Engineer: The target is a GH25 family lysozyme from the Bacillus cereus group, possibly just one domain of it: MTVIADLSHHETVDWSVTGKVLDFAILRVQDGSRVVDREYKKNVTGCKAYGVPFGNYAFCRFVSENDAKIEARDFWERGDKDAKIWFADIEQDTNV
The starting nanobody, numbered sequentially along its chain, is: EVQLVESGGGLVQAGGSLRLSCVASGISVSDNVMAWYRQPPGNERDWVATIFKERIGYADSVKGRFTVSRDNAKNTLYLQMNSLEPEDTATYYCWDGDNKIWGQGTLVTVSS

Predicted complex (target, then binder):
């Protein structure tokens, strides 16, 4: 069975337990451009220390093309380049 | 009691190679998350490499130059360091991630 976790500042992770059972982690980098996830760097450190491959995730807040460009730039600049995949989460309520 | 004993550090010239060993007791290197860290003089401990089952990861600064491996029969973790650079100078620590136990460290000095 494949075990994948979505991680953000809402989770506290015991990596000595979780790291051995996860096959992959999706780590939130940001919530829009203004909010950097405060646990992101800790979660990257945990993934690397415990050999868990990970992806980067941005929760999108953009309401214009310009907002989207800013959010994409910030996402790339903030995200760890060792991530295997990059996700942009575009919810119904963020549509322009 | 978990014990990790590093060895193999020393003085080496830039471009040279060195192999570090970490002999473990009280745990199995094949079952645990095992890692190498290093602490450059006057700096914090930095992650170098992790091995757990088939998963192996390296810090960007050492990819392609360092190789982590283990010998399960000897319960020993290895770090092969090639193409050494002066910035690799540090005390190298073996780490057991399951128990969060550190070895005492072995000093590597790379001269230019």
């Amino acid at each position: 069975m494949t075990v994948i976790a979505d991680l953000s500042h809402h989770e506290t992770v015991d990596w000595s337990v979780t790291g051995k059972v996860l096959d992959f982690a999706i780590l939130r980098v940001q919530d829009g451009s203004r909010v950097v996830d405060r646990e992101y760097k800790k979660n990257v450190t945990g993934c690397k220390a415990y050999g868990v491959p990970f992806g980067n995730y941005a929760f999108c807040r953009f309401v214009s093309e310009n907002d989207a460009k800013i959010e994409a730039r910030d996402f790339w600049e903030r995200g760890d380049k060792d991530a295997k995949i990059w996700f942009a989460d575009i919810e119904q309520d963020t549509n322009v | 009691e978990v014990q990790l004993v590093e060895s193999g550090g020393g003085l080496v010239q830039a471009g040279g190679s060195l192999r570090l060993s970490c002999v473990a007791s009280g745990i199995s290197v094949s079952d645990n998350v095992m890692a190498w860290y290093r602490q450059p003089p006057g700096n914090e401990r930095d992650w170098v490499a992790t091995i757990f089952k088939e998963r192996i990861g390296y810090a960007d600064s050492v990819k392609g130059r360092f190789t982590v491996s283990r010998d399960n029969a000897k319960n020993t973790l290895y770090l092969q360091m090639n193409s050494l650079e002066p910035e690799d100078t540090a005390t190298y620590y073996c780490w057991d991630g399951d128990n969060k136990i550190w070895g005492q460290g072995t000093l590597v000095t790379v001269s230019s």

Analyst: All structures and binding effects here are computed, with nothing measured.

Engineer: What happens with Asp31 to Asn and Val33 to Tyr, in the binder's CDR1?

Analyst: Predicted affinity is far lower. Asp31 makes a backbone hydrogen bond with the target's Lys20, and Val33 rests against its Lys20 and Tyr50. The variant has no reliable pose, and the two effects can't be separated here.

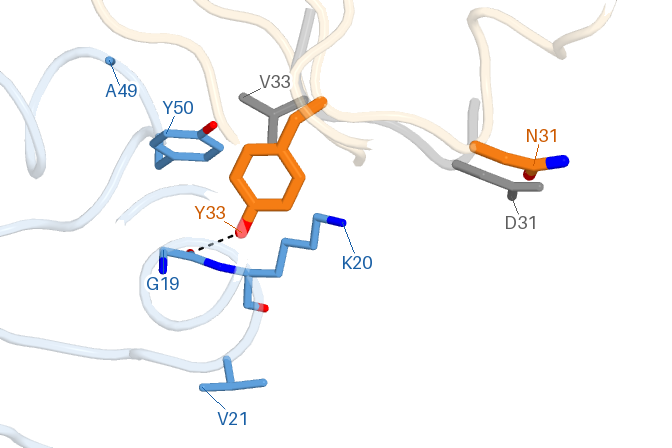
Asp31 to Asn and Val33 to Tyr near target Lys20 and Tyr50, with old side chains gray, new ones orange and target residues blue. Dashes in these pictures mark polar contacts in a single prediction; only those that persist from model to model count as bonds in the text.

Engineer: And Arg55 to Lys, in CDR2?

Analyst: That is a large predicted loss, with no dependable placement. Arginine hydrogen-bonds to the backbone of target Leu22, forms a salt bridge with Asp23 and lies against Gly51. Lysine keeps the charge, so arginine's broad, flat array of hydrogen-bond donors probably matters.

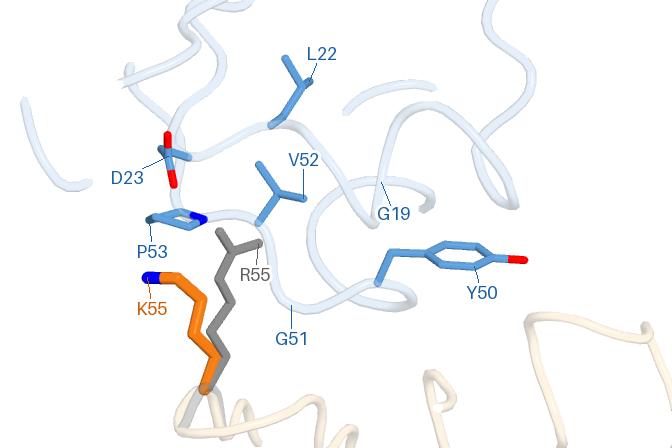
Arg55 to Lys, laid onto the earlier pose, near target Leu22, Asp23 and Gly51.

Engineer: What about Asp31 to Ile with Asn32 to Glu?

Analyst: The pair is predicted to destabilize the complex. Asp31 bonds to target Lys20 through backbone, and Asn32 only grazes it. The new pose is uncertain, and those contacts don't explain why.

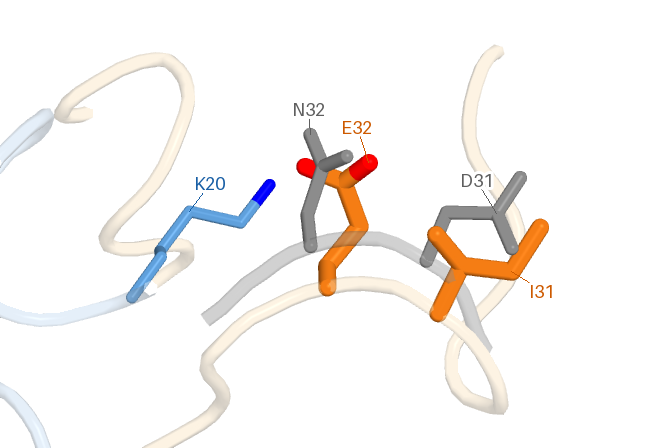
Asp31 to Ile and Asn32 to Glu beside target Lys20.

Engineer: How does Thr50 to Ser fare, in CDR2?

Analyst: Predicted affinity drops sharply, and the pose becomes unreliable. Threonine hydrogen-bonds to the backbone of target Lys48 and Ala49 and nestles against Ala49 and Tyr50, at a helix end. Serine keeps the hydroxyl, suggesting that the methyl group fills space or orients it.

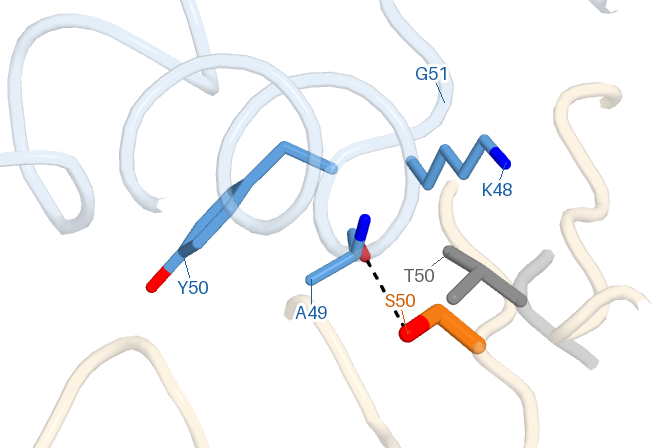
Thr50 to Ser near target Lys48, Ala49 and Tyr50.

Engineer: And Ser30 to Glu in CDR1, with Lys100 to Met in CDR3?

Analyst: This is a predicted gain, and becomes the best design so far. Position 30 has no lasting contact either way. Lys100 only brushes target Asp14, Ser16 and Tyr50, whereas methionine settles against Ser16. That packing may help, but neither mutation appears alone.

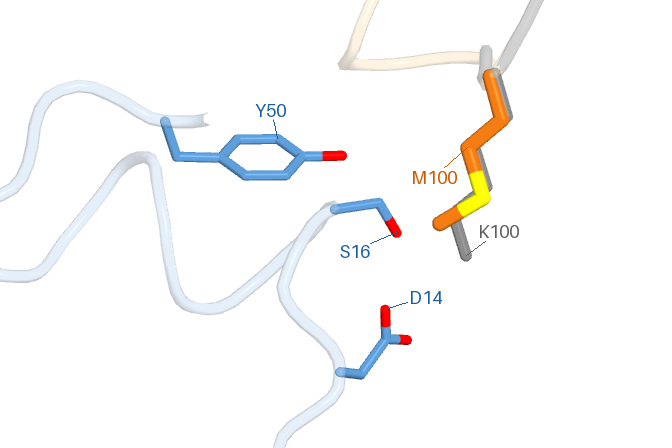
Lys100 to Met near target Asp14, Ser16 and Tyr50.

Engineer: From there, what about Val33 to Thr with Thr50 to Asp?

Analyst: They are predicted to destabilize the complex severely, leaving no trustworthy pose. Threonine adds polarity where valine meets target Lys20 and Tyr50, while aspartate may be repelled by the backbone carbonyls at that helix end.

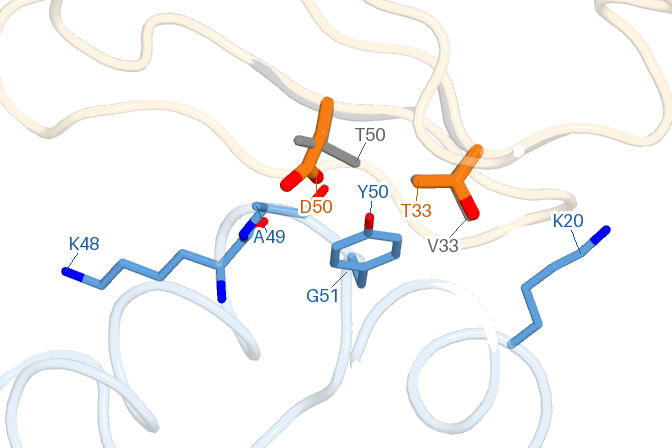
Val33 to Thr and Thr50 to Asp, laid onto the earlier pose, near target Lys20, Lys48, Ala49 and Tyr50.

Engineer: What does Gly57 to Gln do, in CDR2?

Analyst: Predicted affinity is higher, so it carries forward. Glycine has no steady contact, but glutamine lies along the target's loop residues Gly51 and Pro53 and hydrogen-bonds to Lys84, plausibly extending the interface.

Other contacts shift too. The binder's Trp47 and Arg55 gain hydrogen bonds to the backbone of target Lys48 and Gly19, respectively, and Thr50 reaches target Gly51. Binder Asp31 loses its bond, and the salt bridges from Arg55 to target Asp23 and from Lys63 to target Asp82 disappear.

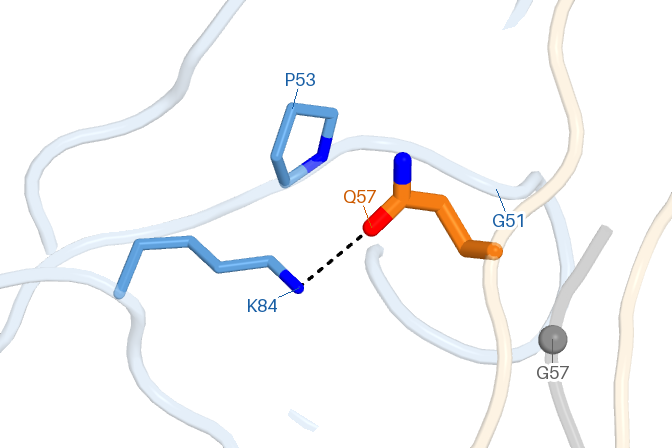
Gly57 to Gln near target Gly51, Pro53 and Lys84.

Engineer: Next, Phe52 to Tyr in CDR2 and Asn99 to Thr in CDR3?

Analyst: Predicted affinity is essentially unchanged, and neither is kept. Both rings lean on target Lys20, and position 99 makes no regular contact with either side chain.

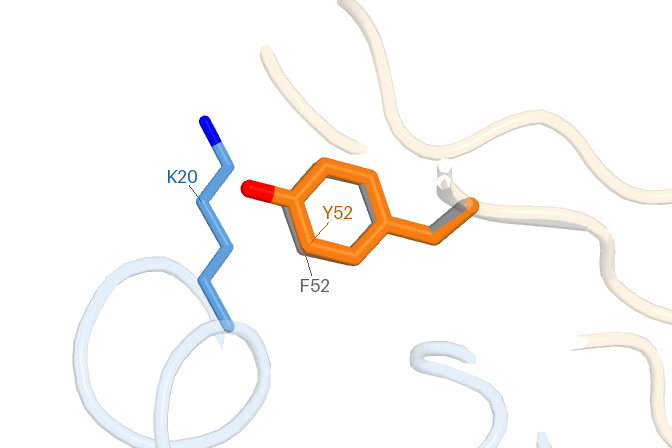
Phe52 to Tyr beside target Lys20.

Engineer: And Trp95 to Tyr, in CDR3?

Analyst: It gives a predicted loss. Tryptophan covers target Ala49 and Tyr50, while the smaller tyrosine makes no steady contact, probably leaving a gap. Binder Thr50 also loses its hydrogen bond and packing with Ala49.

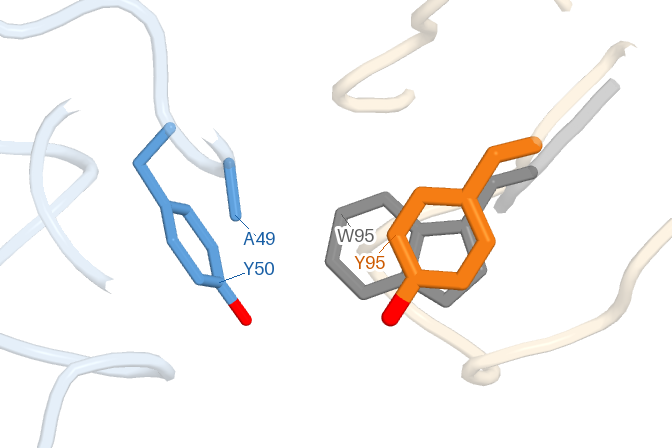
Trp95 to Tyr near target Ala49 and Tyr50.

Engineer: How about Arg55 to Lys with Asp98 to Asn, in CDR3?

Analyst: Predicted affinity is much lower, with no reliable pose. Arg55 now bonds to the backbone of target Gly19, Leu22, Tyr50 and Gly51, a network lysine is unlikely to match. Neutral asparagine cannot keep Asp98's salt bridge to target Lys20, though its share of the loss is unknown.

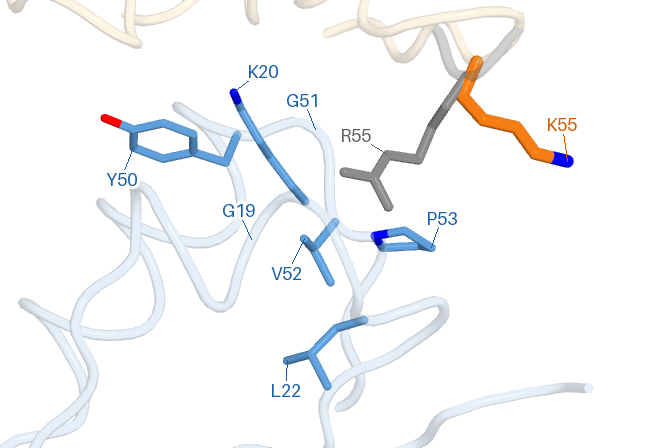
Arg55 to Lys, laid onto the earlier pose, near target Gly19, Leu22, Tyr50 and Gly51.

Engineer: Thr50 to Tyr with Gln57 to Thr?

Analyst: The result is a large predicted loss and an uncertain placement. Tyrosine may be too bulky for threonine's seat against target Ala49, Tyr50 and Gly51, and a shorter residue 57 may not reach target Lys84.

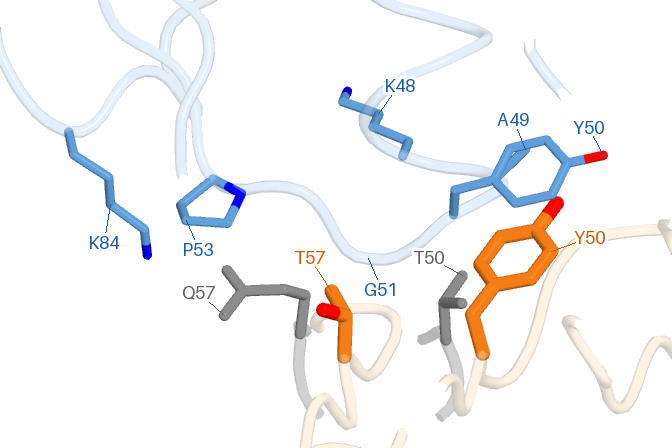
Thr50 to Tyr and Gln57 to Thr near target Ala49, Tyr50, Gly51 and Lys84.

Engineer: What about Val33 to Tyr by itself?

Analyst: It is predicted to destabilize the complex greatly, and no convincing pose emerges. Valine's place against target Lys20 and Tyr50 probably lacks room for a ring, which could also account for the first design's result.

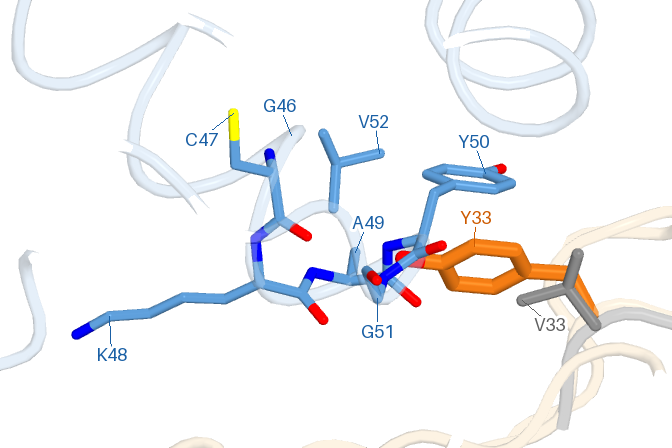
Val33 to Tyr, laid onto the earlier pose, near target Ala49, Tyr50 and Gly51.

Engineer: And Val33 to Ala with Phe52 to Tyr?

Analyst: Predicted affinity is lower. Alanine still touches target Tyr50 but no longer Lys20, which ring 52 continues to meet. Binder Thr50 lets go of target Ala49, and Arg55 loses its bond to target Gly51. New contacts from Trp47 to target Asp82 and Asp98 to target Tyr50 don't compensate. Tyr52 seemed tolerated earlier, so alanine is the likelier cause.

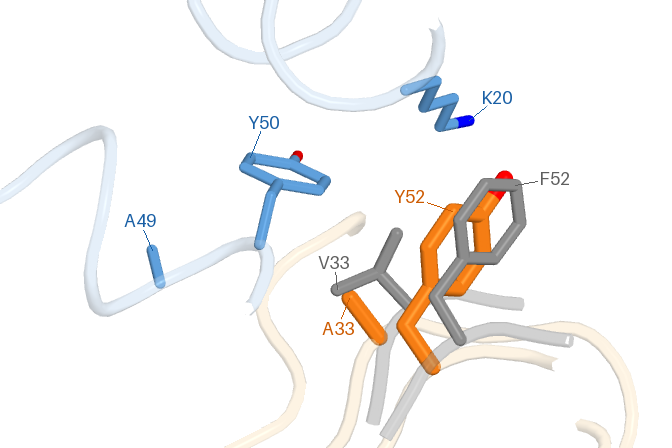
Val33 to Ala and Phe52 to Tyr near target Lys20, Ala49 and Tyr50.

Engineer: What of Thr50 to Glu with Arg55 to Asp?

Analyst: They bring a steep predicted loss, without a dependable pose. Both original residues hydrogen-bond to the target's backbone, and carboxylates cannot normally donate to carbonyl oxygens.

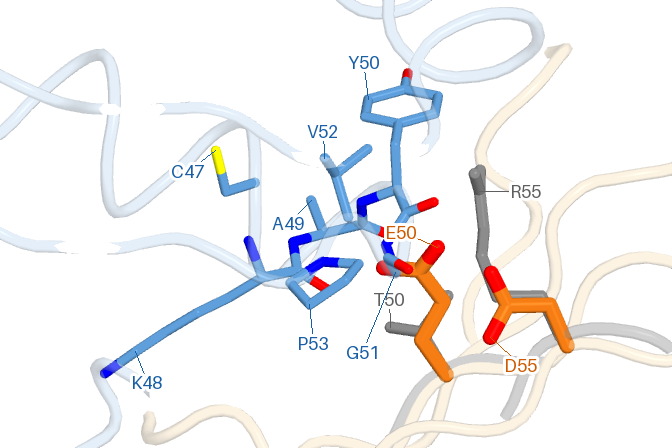
Thr50 to Glu and Arg55 to Asp, laid onto the earlier pose, near target Lys48, Ala49, Tyr50 and Gly51.

Engineer: Thr50 to Lys, together with Gly97 to Arg in CDR3?

Analyst: Predicted affinity falls a long way, and the placement is unresolved. Thr50 sits close against the target's helix end, and Gly97 makes a backbone hydrogen bond with target Tyr50. Long, charged side chains may crowd either site.

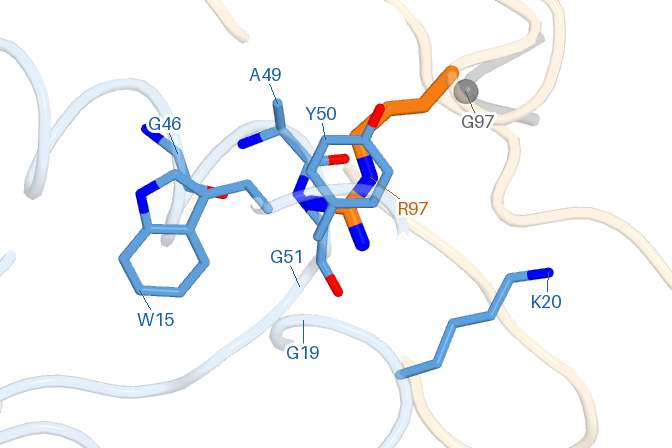
Gly97 to Arg, laid onto the earlier pose, near target Lys20, Ala49 and Tyr50.

Engineer: And Val33 to Gly with Arg55 to Leu?

Analyst: These are predicted to destabilize the complex heavily, again without a credible pose. Glycine has no side chain to set against target Lys20 and Tyr50, and leucine's cannot make arginine's hydrogen bonds.

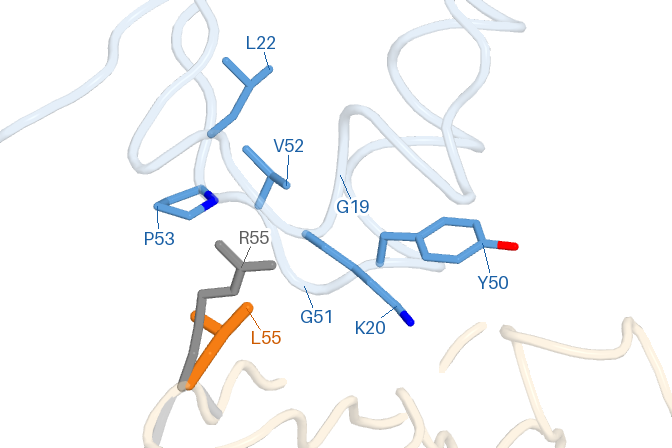
Arg55 to Leu, laid onto the earlier pose, near target Gly19, Leu22, Tyr50 and Gly51.

Engineer: How about Trp95 to Tyr with Gly97 to Pro?

Analyst: Predicted affinity is higher, making this the best design so far. Tyr95 again gives up contact with target Ala49 and Tyr50, but proline now packs against both. Gly97's hydrogen bond goes, while binder Asp98 gains backbone and side-chain bonds with target Tyr50. Since Tyr95 alone was a predicted loss, proline probably supplies the benefit, perhaps by filling the vacated space and stiffening the loop.

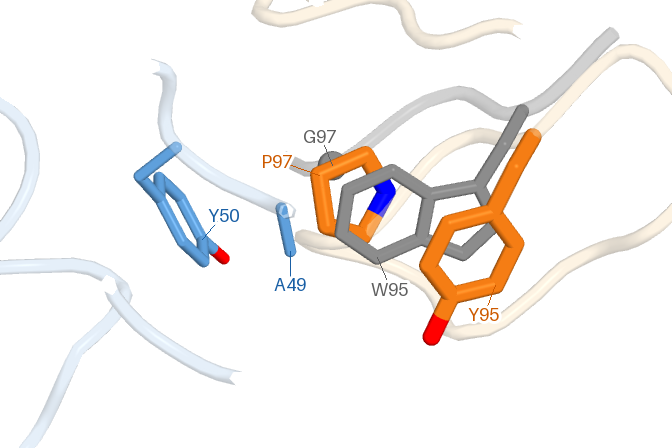
Trp95 to Tyr and Gly97 to Pro near target Ala49 and Tyr50.

Engineer: From there, Thr50 to Glu with Phe52 to Tyr?

Analyst: A large predicted loss follows, with no reliable pose. Phe52 leans on target Lys20, as tyrosine did earlier. Suspicion therefore falls on glutamate, which replaces threonine's bond to the target's Lys48 backbone with a charge in tight quarters.

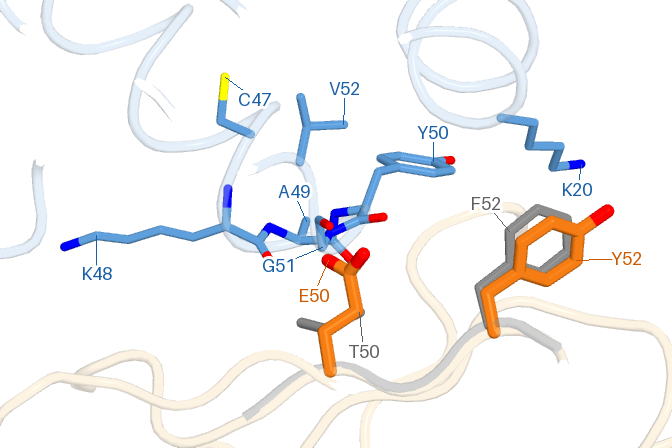
Thr50 to Glu and Phe52 to Tyr, laid onto the earlier pose, near target Lys20, Lys48 and Tyr50.

Engineer: And Gln57 to Asn with Pro97 to Ala?

Analyst: Predicted affinity is lower. Asparagine keeps target Gly51 and the Lys84 hydrogen bond but misses Pro53. Alanine touches target Tyr50 and makes a backbone bond with it, but loses Ala49, and binder Asp98's bonds to Tyr50 vanish. Either loss of packing could contribute.

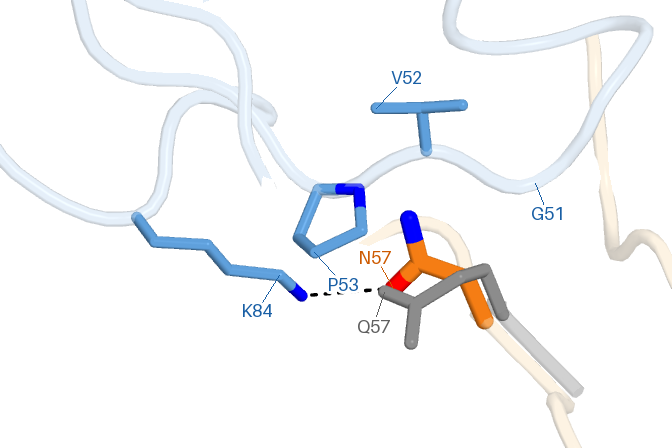
Gln57 to Asn near target Gly51, Pro53 and Lys84.

Engineer: Which design is best overall?

Analyst: The one carrying Ser30 to Glu, Gly57 to Gln, Trp95 to Tyr, Gly97 to Pro and Lys100 to Met. Its predicted affinity is far higher than the start's, with moderate confidence in the interface. Its sequence is: EVQLVESGGGLVQAGGSLRLSCVASGISVEDNVMAWYRQPPGNERDWVATIFKERIQYADSVKGRFTVSRDNAKNTLYLQMNSLEPEDTATYYCYDPDNMIWGQGTLVTVSS

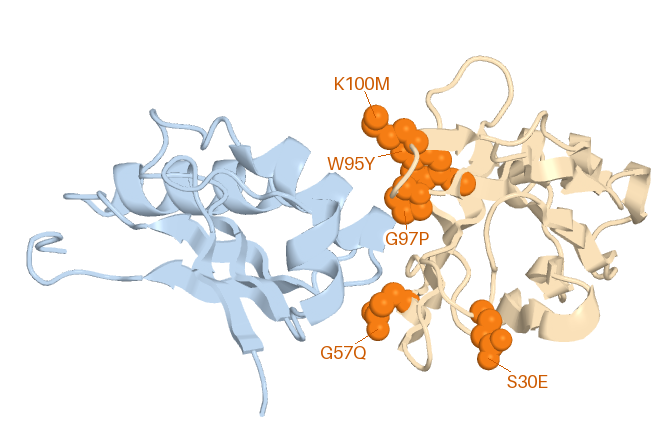
The whole final complex, target pale blue and binder pale orange, with side chains that differ from the start as orange spheres.

Engineer: So what does this target want from a binder?

Analyst: The predictions favor a close fit around the target's Lys48 to Gly51 and its Lys20. On the binder, they favor threonine at 50 and arginine at 55 for hydrogen bonds to exposed backbone, with compact, hydrophobic valine at 33. Glutamine at 57 reaches target Pro53 and Lys84, while proline at 97 covers target Ala49 and Tyr50. Framework Trp47 meets target Lys48, and an aromatic ring at 52 and aspartate at 98 engage target Lys20.

They disfavor bulk or lost packing at 33, and shrinking Trp95 without replacing its contacts. Above all, they argue against replacing Thr50 or Arg55, where even serine and lysine, respectively, bring large predicted losses.